The binder covers a patch of a Pseudomonas PAAR domain-containing protein where a strand, several loops and a helical region bring hydrophobic and polar side chains together. The binder is an antibody Fv. All structures and binding effects described here are computed estimates that experiments would have to confirm.

Target sequence: MEINTTLTERYTNEESAEFLSAQPPIAIYRLATQGSQTRNGGVIQQATTKMEITLSGGQIVRVAQVGDEVQYPDGSTAQIVTGSGQETGDMALVGSRLSNGDEIIDTPQGTVYFVHYEGIPMAEDFLPPVEG

Starting design: VH: DVQLQESGPSLVKPSQTLSLTCSVTGDSISNGPWSWIRKFPGNRLEYMGYVSPEGEKVYNPSLKSRISITRDTSKNQYYLDLNSVTTEDTATYYCANPILGYWGQGTLVTVSA VL: DIVLTQSPATLSVTPGNSVSLSCRASQSVSNYLHWYQQKSHESPRLLIKYAFFRESGIPSRFRGRGRGTRFRLSINSVETEDFGMYFCQQSRNLLATFGGGTKLEIK

Predicted structure:
């Protein structure tokens, strides 16, 4: 099911319906969960939202959020620091940045995502830039 | 045109499993998430859950110990199993993709001894 | 859980007059709020998606507005075919929820 933050522009109802149906997607951001992986080899072991997805093999994973920990093989950890924005519960995404500069690059689920449509901006706090 | 049709028993006894089939025509069930939604007497709607193109499922937590949604892509059908039913499960059951505006006609299932 | 509260429960109106139906969310749903019409013995019909966007084939007298926790569906110059139930539905969370509905009936 699509989660979408695209309605920050003023349109009439008729213009809005035609505009949204005609705009191609330019990016898709899948939700991160338990088992999501980072560029530098981290994994989300514990996710703190109450939202669950049953994978096709029957495994249940929880959706992660900003503040959740990523664990590394050497025992170190980092926190997720960017997400979908406060209006949507600050969910962790593929593309979320971590406190150590790492980034979530993959997730085991494919059904829940945000879509960025051309010409329709995402929320101001959707995956904000971080220094560094 | 996409069309959805529910099928299954109209009467189920308490403690049994309610099993419904949704037949989809005009689209492949591999393309969209497909949902089960029910309407209780008194017009209250409850979203029960869905199965995704990847075969992933999201269930209503109030039902998660009792509900299973599965699919058979070769038959273009998806299914609802609701275990251990009570009279409180009496409702009209819809298969749907509500955001795309696709709904079946609905099937009334009565749970009664 | 996100609870959607619709008001009024019943709205009696003479055809030709305009009405506004309310849906309030217990927490922000951003613009992930959709409106459905259901007439007796029919399936729900999608009217408005993402708070504003009228579905194809829906008359322009139907308009949606709102963001966050407060949403409205307006029907300008109600016609006799408009009577029935109206539901709001949120899709911000993985688990969608519906409002309790507003019955629009002839006065």
């Amino acid at each position: 099911m699509e989660i979408n933050t695209t309605l920050t522009e003023r349109y009439t109802n008729e213009e809005s319906a035609e505009f949204l149906s005609a705009q191609p997607p330019i990016a898709i951001y899948r939700l991160a969960t338990q088992g999501s992986q980072t560029r530098n080899g981290g994994v989300i072991q514990q996710a703190t939202t109450k939202m669950e997805i049953t994978l096709s093999g029957g495994q249940i994973v929880r959706v992660a959020q900003v503040g959740d920990e990523v664990q590394y093989p050497d025992g170190s950890t980092a926190q997720i620091v960017t997400g979908s924005g406060q209006e949507t519960g600050d969910m962790a995404l593929v593309g979320s940045r971590l406190s150590n500069g790492d980034e979530i690059i993959d997730t085991p689920q494919g059904t829940v995502y945000f879509v960025h449509y051309e010409g329709i901006p995402m929320a101001e706090d959707f995956l904000p830039p971080v220094e560094g | 045109d996409v069309q959805l049709q529910e099928s299954g028993p109209s009467l189920v006894k308490p403690s049994q499993t309610l099993s419904l089939t949704c037949s989809v025509t005009g689209d492949s069930i591999s393309n969209g998430p497909w949902s089960w939604i029910r309407k209780f007497p008194g017009n209250r709607l409850e979203y029960m859950g869905y199965v995704s193109p990847e075969g992933e499922k999201v269930y209503n937590p109030s039902l998660k110990s009792r509900i299973s949604i599965t699919r058979d892509t070769s038959k273009n059908q998806y299914y609802l199993d609701l275990n251990s039913v009570t009279t409180e499960d009496t409702a009209t059951y819809y298969c749907a993709n509500p955001i795309l505006g696709y709904w079946g006609q609905g099937t009334l299932v009565t749970v009664s001894a | 859980d996100i609870v959607l509260t619709q008001s009024p429960a019943t709205l009696s109106v003479t055809p030709g007059n305009s009405v506004s139906l309310s849906c309030r969310a217990s927490q922000s749903v951003s613009n992930y709020l959709h409106w459905y019409q259901q007439k007796s013995h029919e399936s729900p019909r999608l009217l408005i998606k993402y708070a504003f966007f009228r579905e194809s084939g829906i008359p322009s007298r139907f308009r949606g507005r709102g963001r966050g926790t407060r949403f409205r569906l307006s029907i300008n110059s109600v016609e006799t075919e408009d009577f029935g139930m109206y539901f709001c539905q949120q899709s911000r969370n993985l688990l969608a929820t519906f409002g309790g509905g507003t019955k629009l009936e002839i006065k």

The prefixes H: and L: mark the heavy and light chains, and residues without a prefix belong to the target. Numbering runs sequentially along each chain rather than following an antibody scheme.

## Round 1: H:Ser52 and L:Tyr32

What happens when H:Ser52Leu in CDR-H2 is paired with L:Tyr32Thr in CDR-L1? The modelled interface deteriorates sharply, and the starting design stays.

H:Ser52 rests against Thr111, while L:Tyr32 lies against Asn4, Thr5 and Thr88 and hydrogen-bonds to the Thr5 backbone. The variant has no reliable placement on the target. Leucine may crowd Thr111, or threonine may lack the tyrosine's reach, but the two effects cannot be separated.

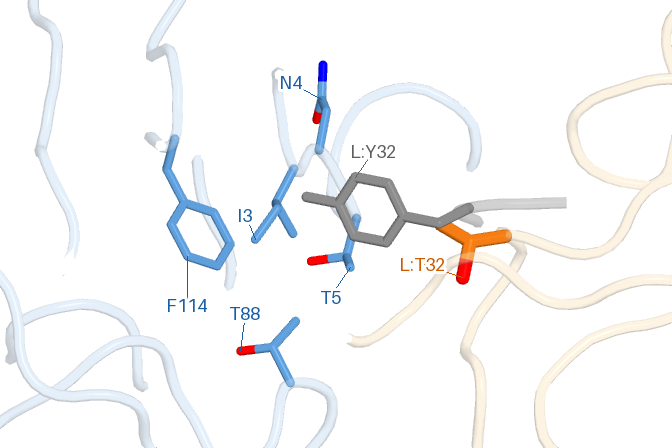
L:Tyr32Thr near Asn4, Thr5 and Thr88, with the old side chain gray, the new one orange and target residues blue. In every panel, a dashed line is a polar contact in that particular model; the text counts only contacts that most of the models share.

## Round 2: L:Ser30

How does L:Ser30Arg fare in CDR-L1? It comes out far behind in the prediction and is dropped.

The serine touches Glu87, so arginine might seem a natural salt-bridge partner. Yet no dependable binding arrangement emerges. The long side chain may be hard to accommodate in this design, though the contacts do not establish a cause.

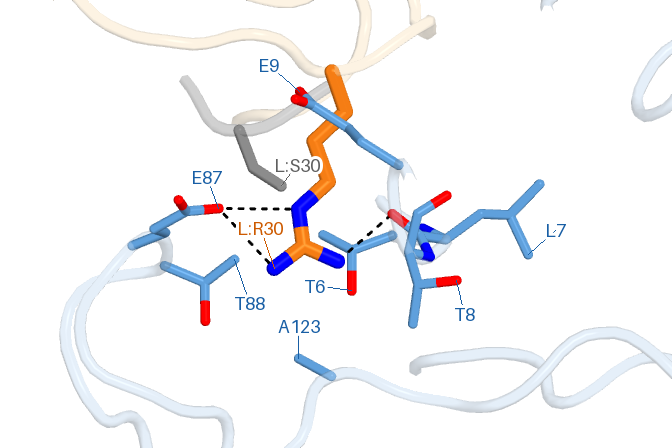
L:Ser30Arg with Leu7, Glu9, Glu87 and Thr88.

## Round 3: L:Phe53 and L:Leu94

What comes of combining L:Phe53Thr in CDR-L2 with L:Leu94Phe in CDR-L3? The predicted effect is positive, and both substitutions enter the best design so far.

L:Phe53 lay across Leu7, Ser16, Ala17 and Leu20, whereas threonine only grazes Ala17. At L:94, leucine met Met51, Ile53, Val63 and Val112, and phenylalanine keeps Met51 and Val112. The binder shifts, forming hydrogen bonds from H:Tyr50 to Thr111 and from L:Ser28 to Glu87 while losing some packing on Gly110, Thr111 and Glu87. An aromatic ring plausibly suits the hydrophobic patch, but neither substitution can be credited alone.

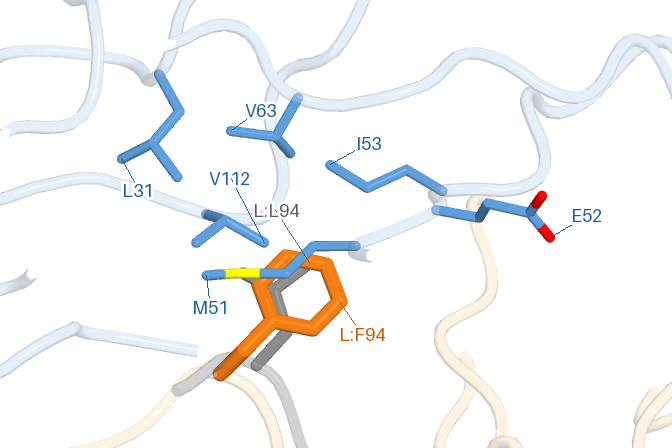
L:Leu94Phe among Leu31, Met51, Ile53, Val63 and Val112.

## Round 4: H:Tyr50

Where does H:Tyr50Glu in CDR-H2 lead? It is expected to hurt and is not kept.

The tyrosine both leans on Thr111 and hydrogen-bonds to it, while glutamate scarcely reaches it. In the shifted complex, H:Ser52 and H:Glu56 make new contacts with Thr111, but L:Ser28 loses its bond to Glu87. A shorter, charged side chain seems a poor replacement for the ring's broad surface.

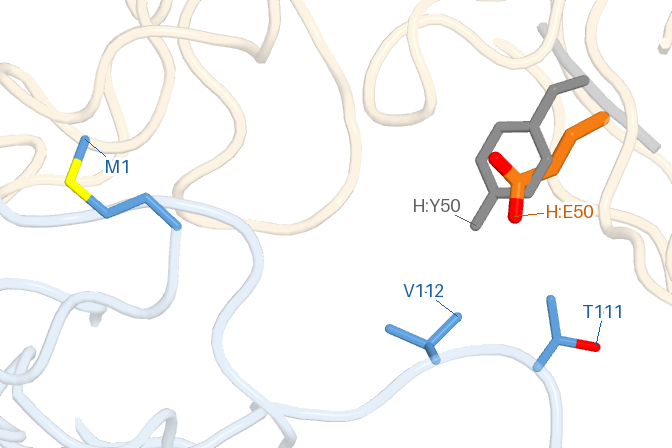
H:Tyr50Glu beside Met1, Thr111 and Val112.

## Round 5: L:Phe94

What does the added hydroxyl of L:Phe94Tyr do? The predicted effect is neutral, so phenylalanine stays.

With a shift of the binder, tyrosine holds on to Met51 but loses Val112. The site appears to accept either ring, and the hydroxyl finds no hydrogen-bond partner on the target.

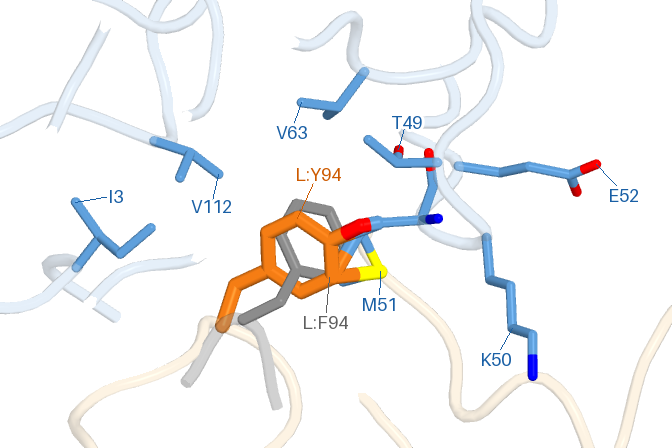
L:Phe94Tyr with Met51, Val63 and Val112.

## Round 6: H:Glu54

How does the design respond to H:Glu54Leu in CDR-H2? The modelled interface improves, and leucine joins the best design so far.

The glutamate only brushed Ser56, whereas leucine settles against Gly110. Glycine leaves its backbone accessible, and a nonpolar side chain can probably cover it without the cost of burying a charge. As the binder adjusts, H:Ser52 and H:Glu56 gain hydrogen bonds to Thr111 and H:Tyr50 gives up its own.

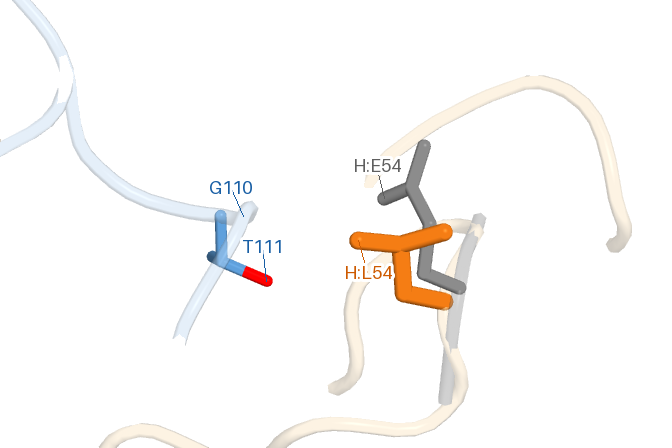
H:Glu54Leu next to Gly110 and Thr111.

## Round 7: H:Leu54 and L:Tyr32

What follows when H:Leu54Glu accompanies L:Tyr32Phe? The pair comes out behind in the prediction, and neither is retained.

Glutamate makes only glancing contact with Ser56 and Gly110. The hydrogen bonds from H:Ser52 and H:Glu56 to Thr111 that arrived with leucine disappear, although H:Tyr50 regains its bond. L:Tyr32 has no consistent contact by this stage, while phenylalanine reaches Asn4 and Thr5. Round 6 points to the loss of leucine as the likely cause, leaving the phenylalanine's own effect uncertain.

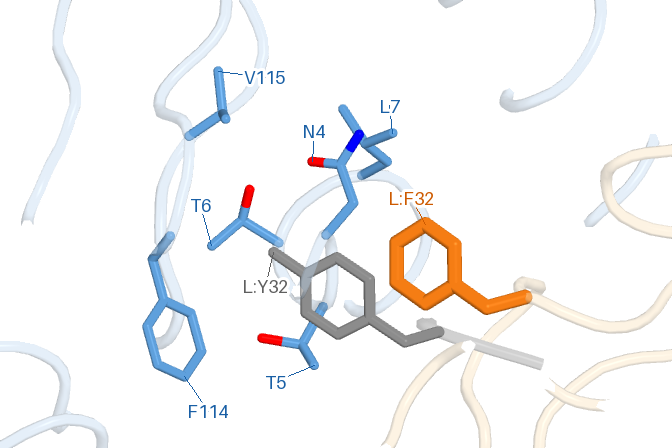
L:Tyr32Phe near Asn4, Thr5 and Leu7.

## Round 8: H:Glu56 and H:Lys57

How do the CDR-H2 neighbours H:Glu56Trp and H:Lys57His work out? Together they are expected to hurt badly, so both are discarded.

H:Glu56 nestles against Leu55, Gln109 and Thr111, hydrogen-bonding to Thr111 and to the backbone of the Gly110–Thr111 loop. H:Lys57 lies against Thr54 and pairs with it backbone to backbone. The variant cannot be placed with confidence. Bulky tryptophan is unlikely to reproduce the carboxylate's bonds, though histidine may share the blame.

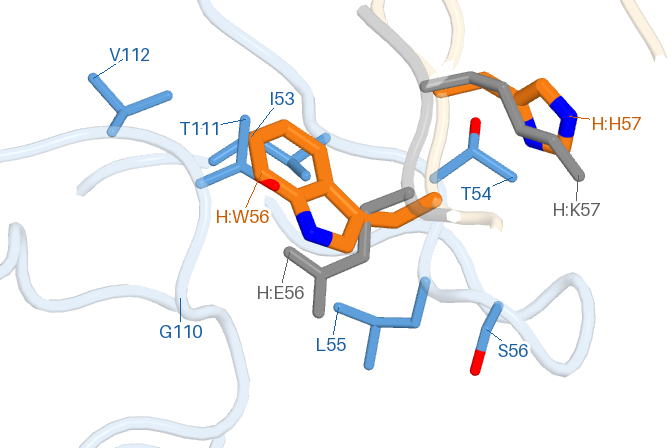
H:Glu56Trp and H:Lys57His near Thr54, Leu55, Gly110 and Thr111, with the variant laid onto the earlier design's pose.

## Round 9: H:Gly55 and H:Tyr59

What about H:Gly55Tyr with H:Tyr59Arg, also in CDR-H2? The predicted effect is strongly negative, and the best design so far stands.

The original residues only skim Ser56 and Thr54, respectively. The binder now sits differently, with neither replacement in lasting contact. Such faint contacts do not explain the loss. One possibility is that the loop needs glycine's backbone freedom, but this pair does not isolate that.

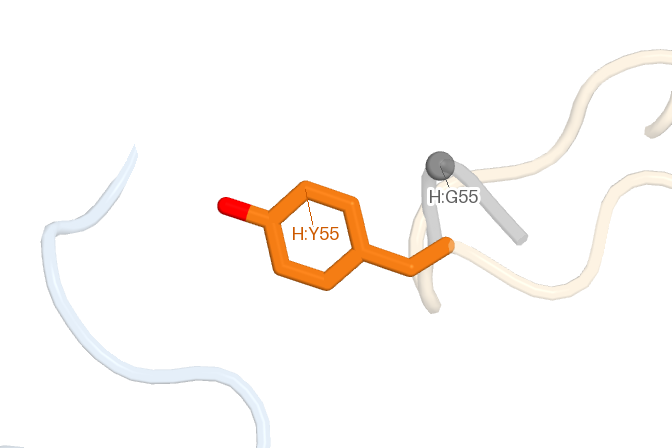
H:Gly55Tyr, with the old binder laid onto the new pose and no target residue close enough to be drawn.

## Round 10: H:Glu56

What does the charge reversal H:Glu56Lys bring? The modelled interface deteriorates severely, and glutamate remains.

No trustworthy complex is found. A carboxylate can accept hydrogen bonds from backbone amides and a threonine hydroxyl, whereas lysine's charged amine only donates them. Like round 8, this suggests that the Gly110–Thr111 loop needs an acceptor here.

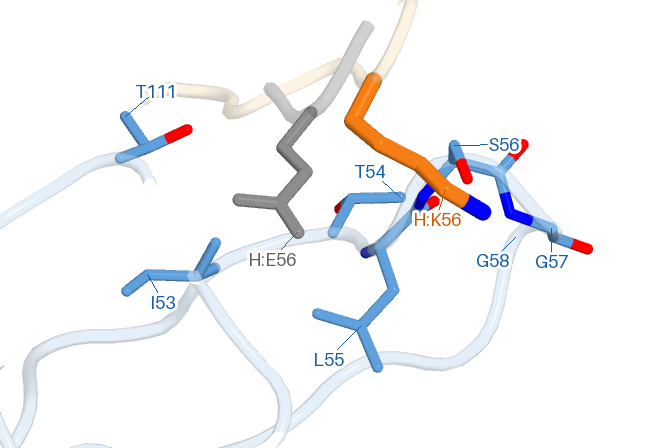
H:Glu56Lys near Leu55, Ser56 and Thr111, with the variant laid onto the earlier design's pose.

## Round 11: L:Ser30

How does L:Ser30Arg behave in the present design? It comes out about level in the prediction and is not adopted.

The serine now has no stable target contact. Arginine forms a salt bridge with Glu2 as the binder shifts, and L:Tyr32 and L:Arg92 also reach Glu2, while L:Phe52 leaves Ala17. An exposed salt bridge may add little because water competes for both charges. The contrast with round 2 shows how much a substitution's effect can depend on the rest of the design.

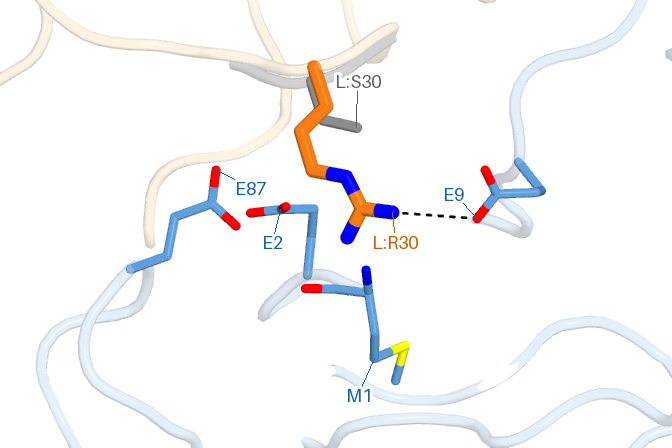
L:Ser30Arg with Glu2, Glu9 and Glu87, the old binder laid onto the new pose.

## Round 12: L:Ser30

And the uncharged L:Ser30Asn? The modelled interface is about as good as before, so serine stays.

Where serine has no firm contact, asparagine just brushes Asn4 and Thr5. Elsewhere, L:Phe94 trades Leu31 for Glu52. In this design, L:30 seems too peripheral to matter much.

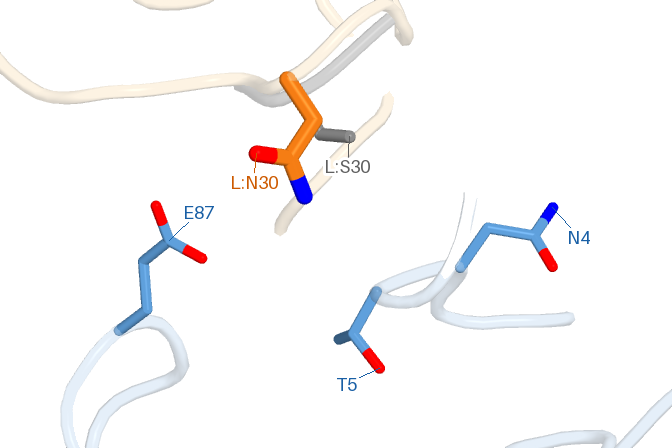
L:Ser30Asn near Asn4, Thr5 and Glu87, with the old binder laid onto the new pose.

## Round 13: H:Tyr59 and L:Phe94

What results from H:Tyr59Phe together with L:Phe94His? The variant falls far behind in the prediction and is set aside.

L:Phe94 sits among Leu31, Met51, Val63 and Val112. With histidine, the binder takes up another position and this residue meets Pro24 instead. H:59 also loses its light touch on Thr54. The more polar ring may suit the hydrophobic patch poorly, but both variants that replace H:Tyr59 relocate the binder, so that change could matter too.

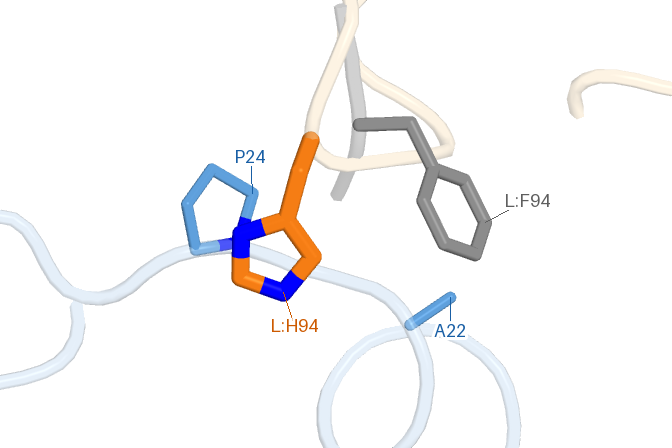
L:Phe94His near Ala22 and Pro24, with the old binder laid onto the new pose.

## Round 14: H:Leu54

What difference does the branching change H:Leu54Ile make? It is expected neither to help nor to hurt, and leucine is retained.

Both side chains rest on Gly110. A shift brings H:Glu56 to Ile53, L:Ser30 to Glu87 and L:Asn31 to the Thr5 backbone, while L:Phe52 loses Ala17. Nonpolar character seems to count for more at H:54 than exact shape.

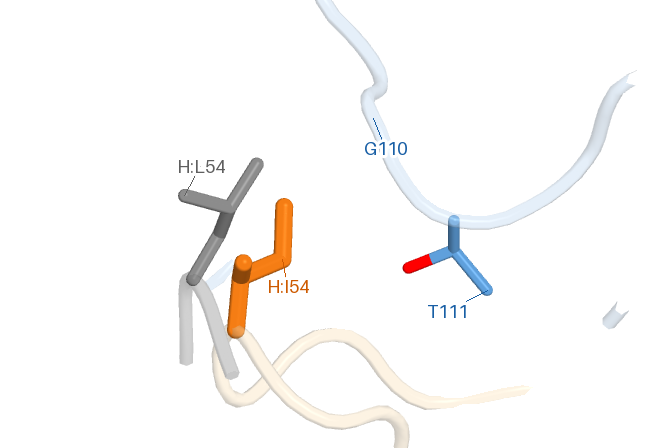
H:Leu54Ile beside Gly110 and Thr111.

## Round 15: L:Ser30 and L:Thr53

How does L:Ser30Asn combine with L:Thr53Tyr? The predicted effect is negligible, and neither is carried forward.

Asparagine only grazes Met1. Tyrosine lies on Ser16 and Leu20, where threonine merely brushed Ala17, but the shifted binder loses the contacts of L:Phe52 with Ala17 and L:Phe94 with Leu31. The gains and losses may cancel.

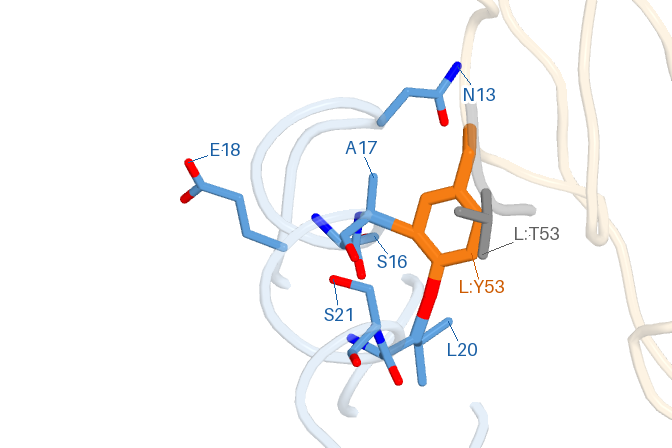
L:Thr53Tyr with Ser16, Ala17 and Leu20.

## What the target asks of a binder

The best design overall is that of round 6, carrying H:Glu54Leu, L:Phe53Thr and L:Leu94Phe. It comes out far ahead of the start in the prediction, with a confidently modelled interface.

Final design: VH: DVQLQESGPSLVKPSQTLSLTCSVTGDSISNGPWSWIRKFPGNRLEYMGYVSPLGEKVYNPSLKSRISITRDTSKNQYYLDLNSVTTEDTATYYCANPILGYWGQGTLVTVSA VL: DIVLTQSPATLSVTPGNSVSLSCRASQSVSNYLHWYQQKSHESPRLLIKYAFTRESGIPSRFRGRGRGTRFRLSINSVETEDFGMYFCQQSRNFLATFGGGTKLEIK

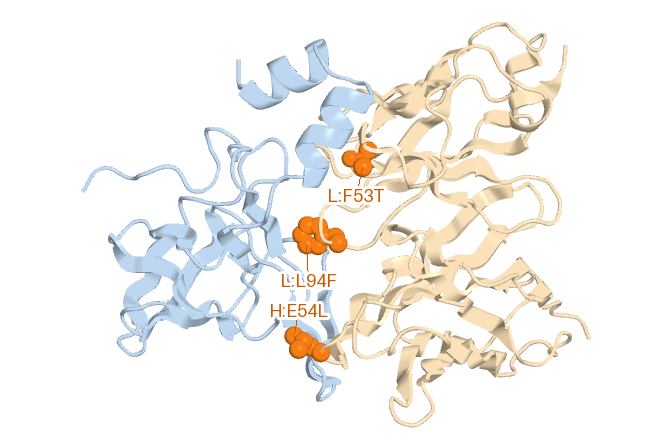
The final complex, with the target pale blue, the binder pale orange and the side chains that differ from the start as orange spheres.

The predictions favor a binder that grips the Gly110–Thr111 loop with CDR-H2. That means glutamate at H:56 to accept hydrogen bonds, tyrosine at H:50 against Thr111, and leucine or isoleucine at H:54 over Gly110. H:Ser52 bonding to Thr111, H:Lys57 pairing with Thr54 and the H:Lys64 salt bridge to Glu52 complete the heavy chain's hold, though none is tested alone.

On the light chain, the predictions favor phenylalanine or tyrosine at L:94, facing the hydrophobic patch around Met51. L:Ser28 on Glu87 and L:Phe52 on Ala17 add further contacts, while L:30 and L:53 appear tolerant in the final design.

They argue against glutamate at H:50 or H:54 and lysine at H:56. Tryptophan at H:56, histidine at L:94 and replacements of H:Ser52, H:Gly55, H:Lys57, H:Tyr59 or L:Tyr32 also call for caution, although that evidence comes only from paired substitutions.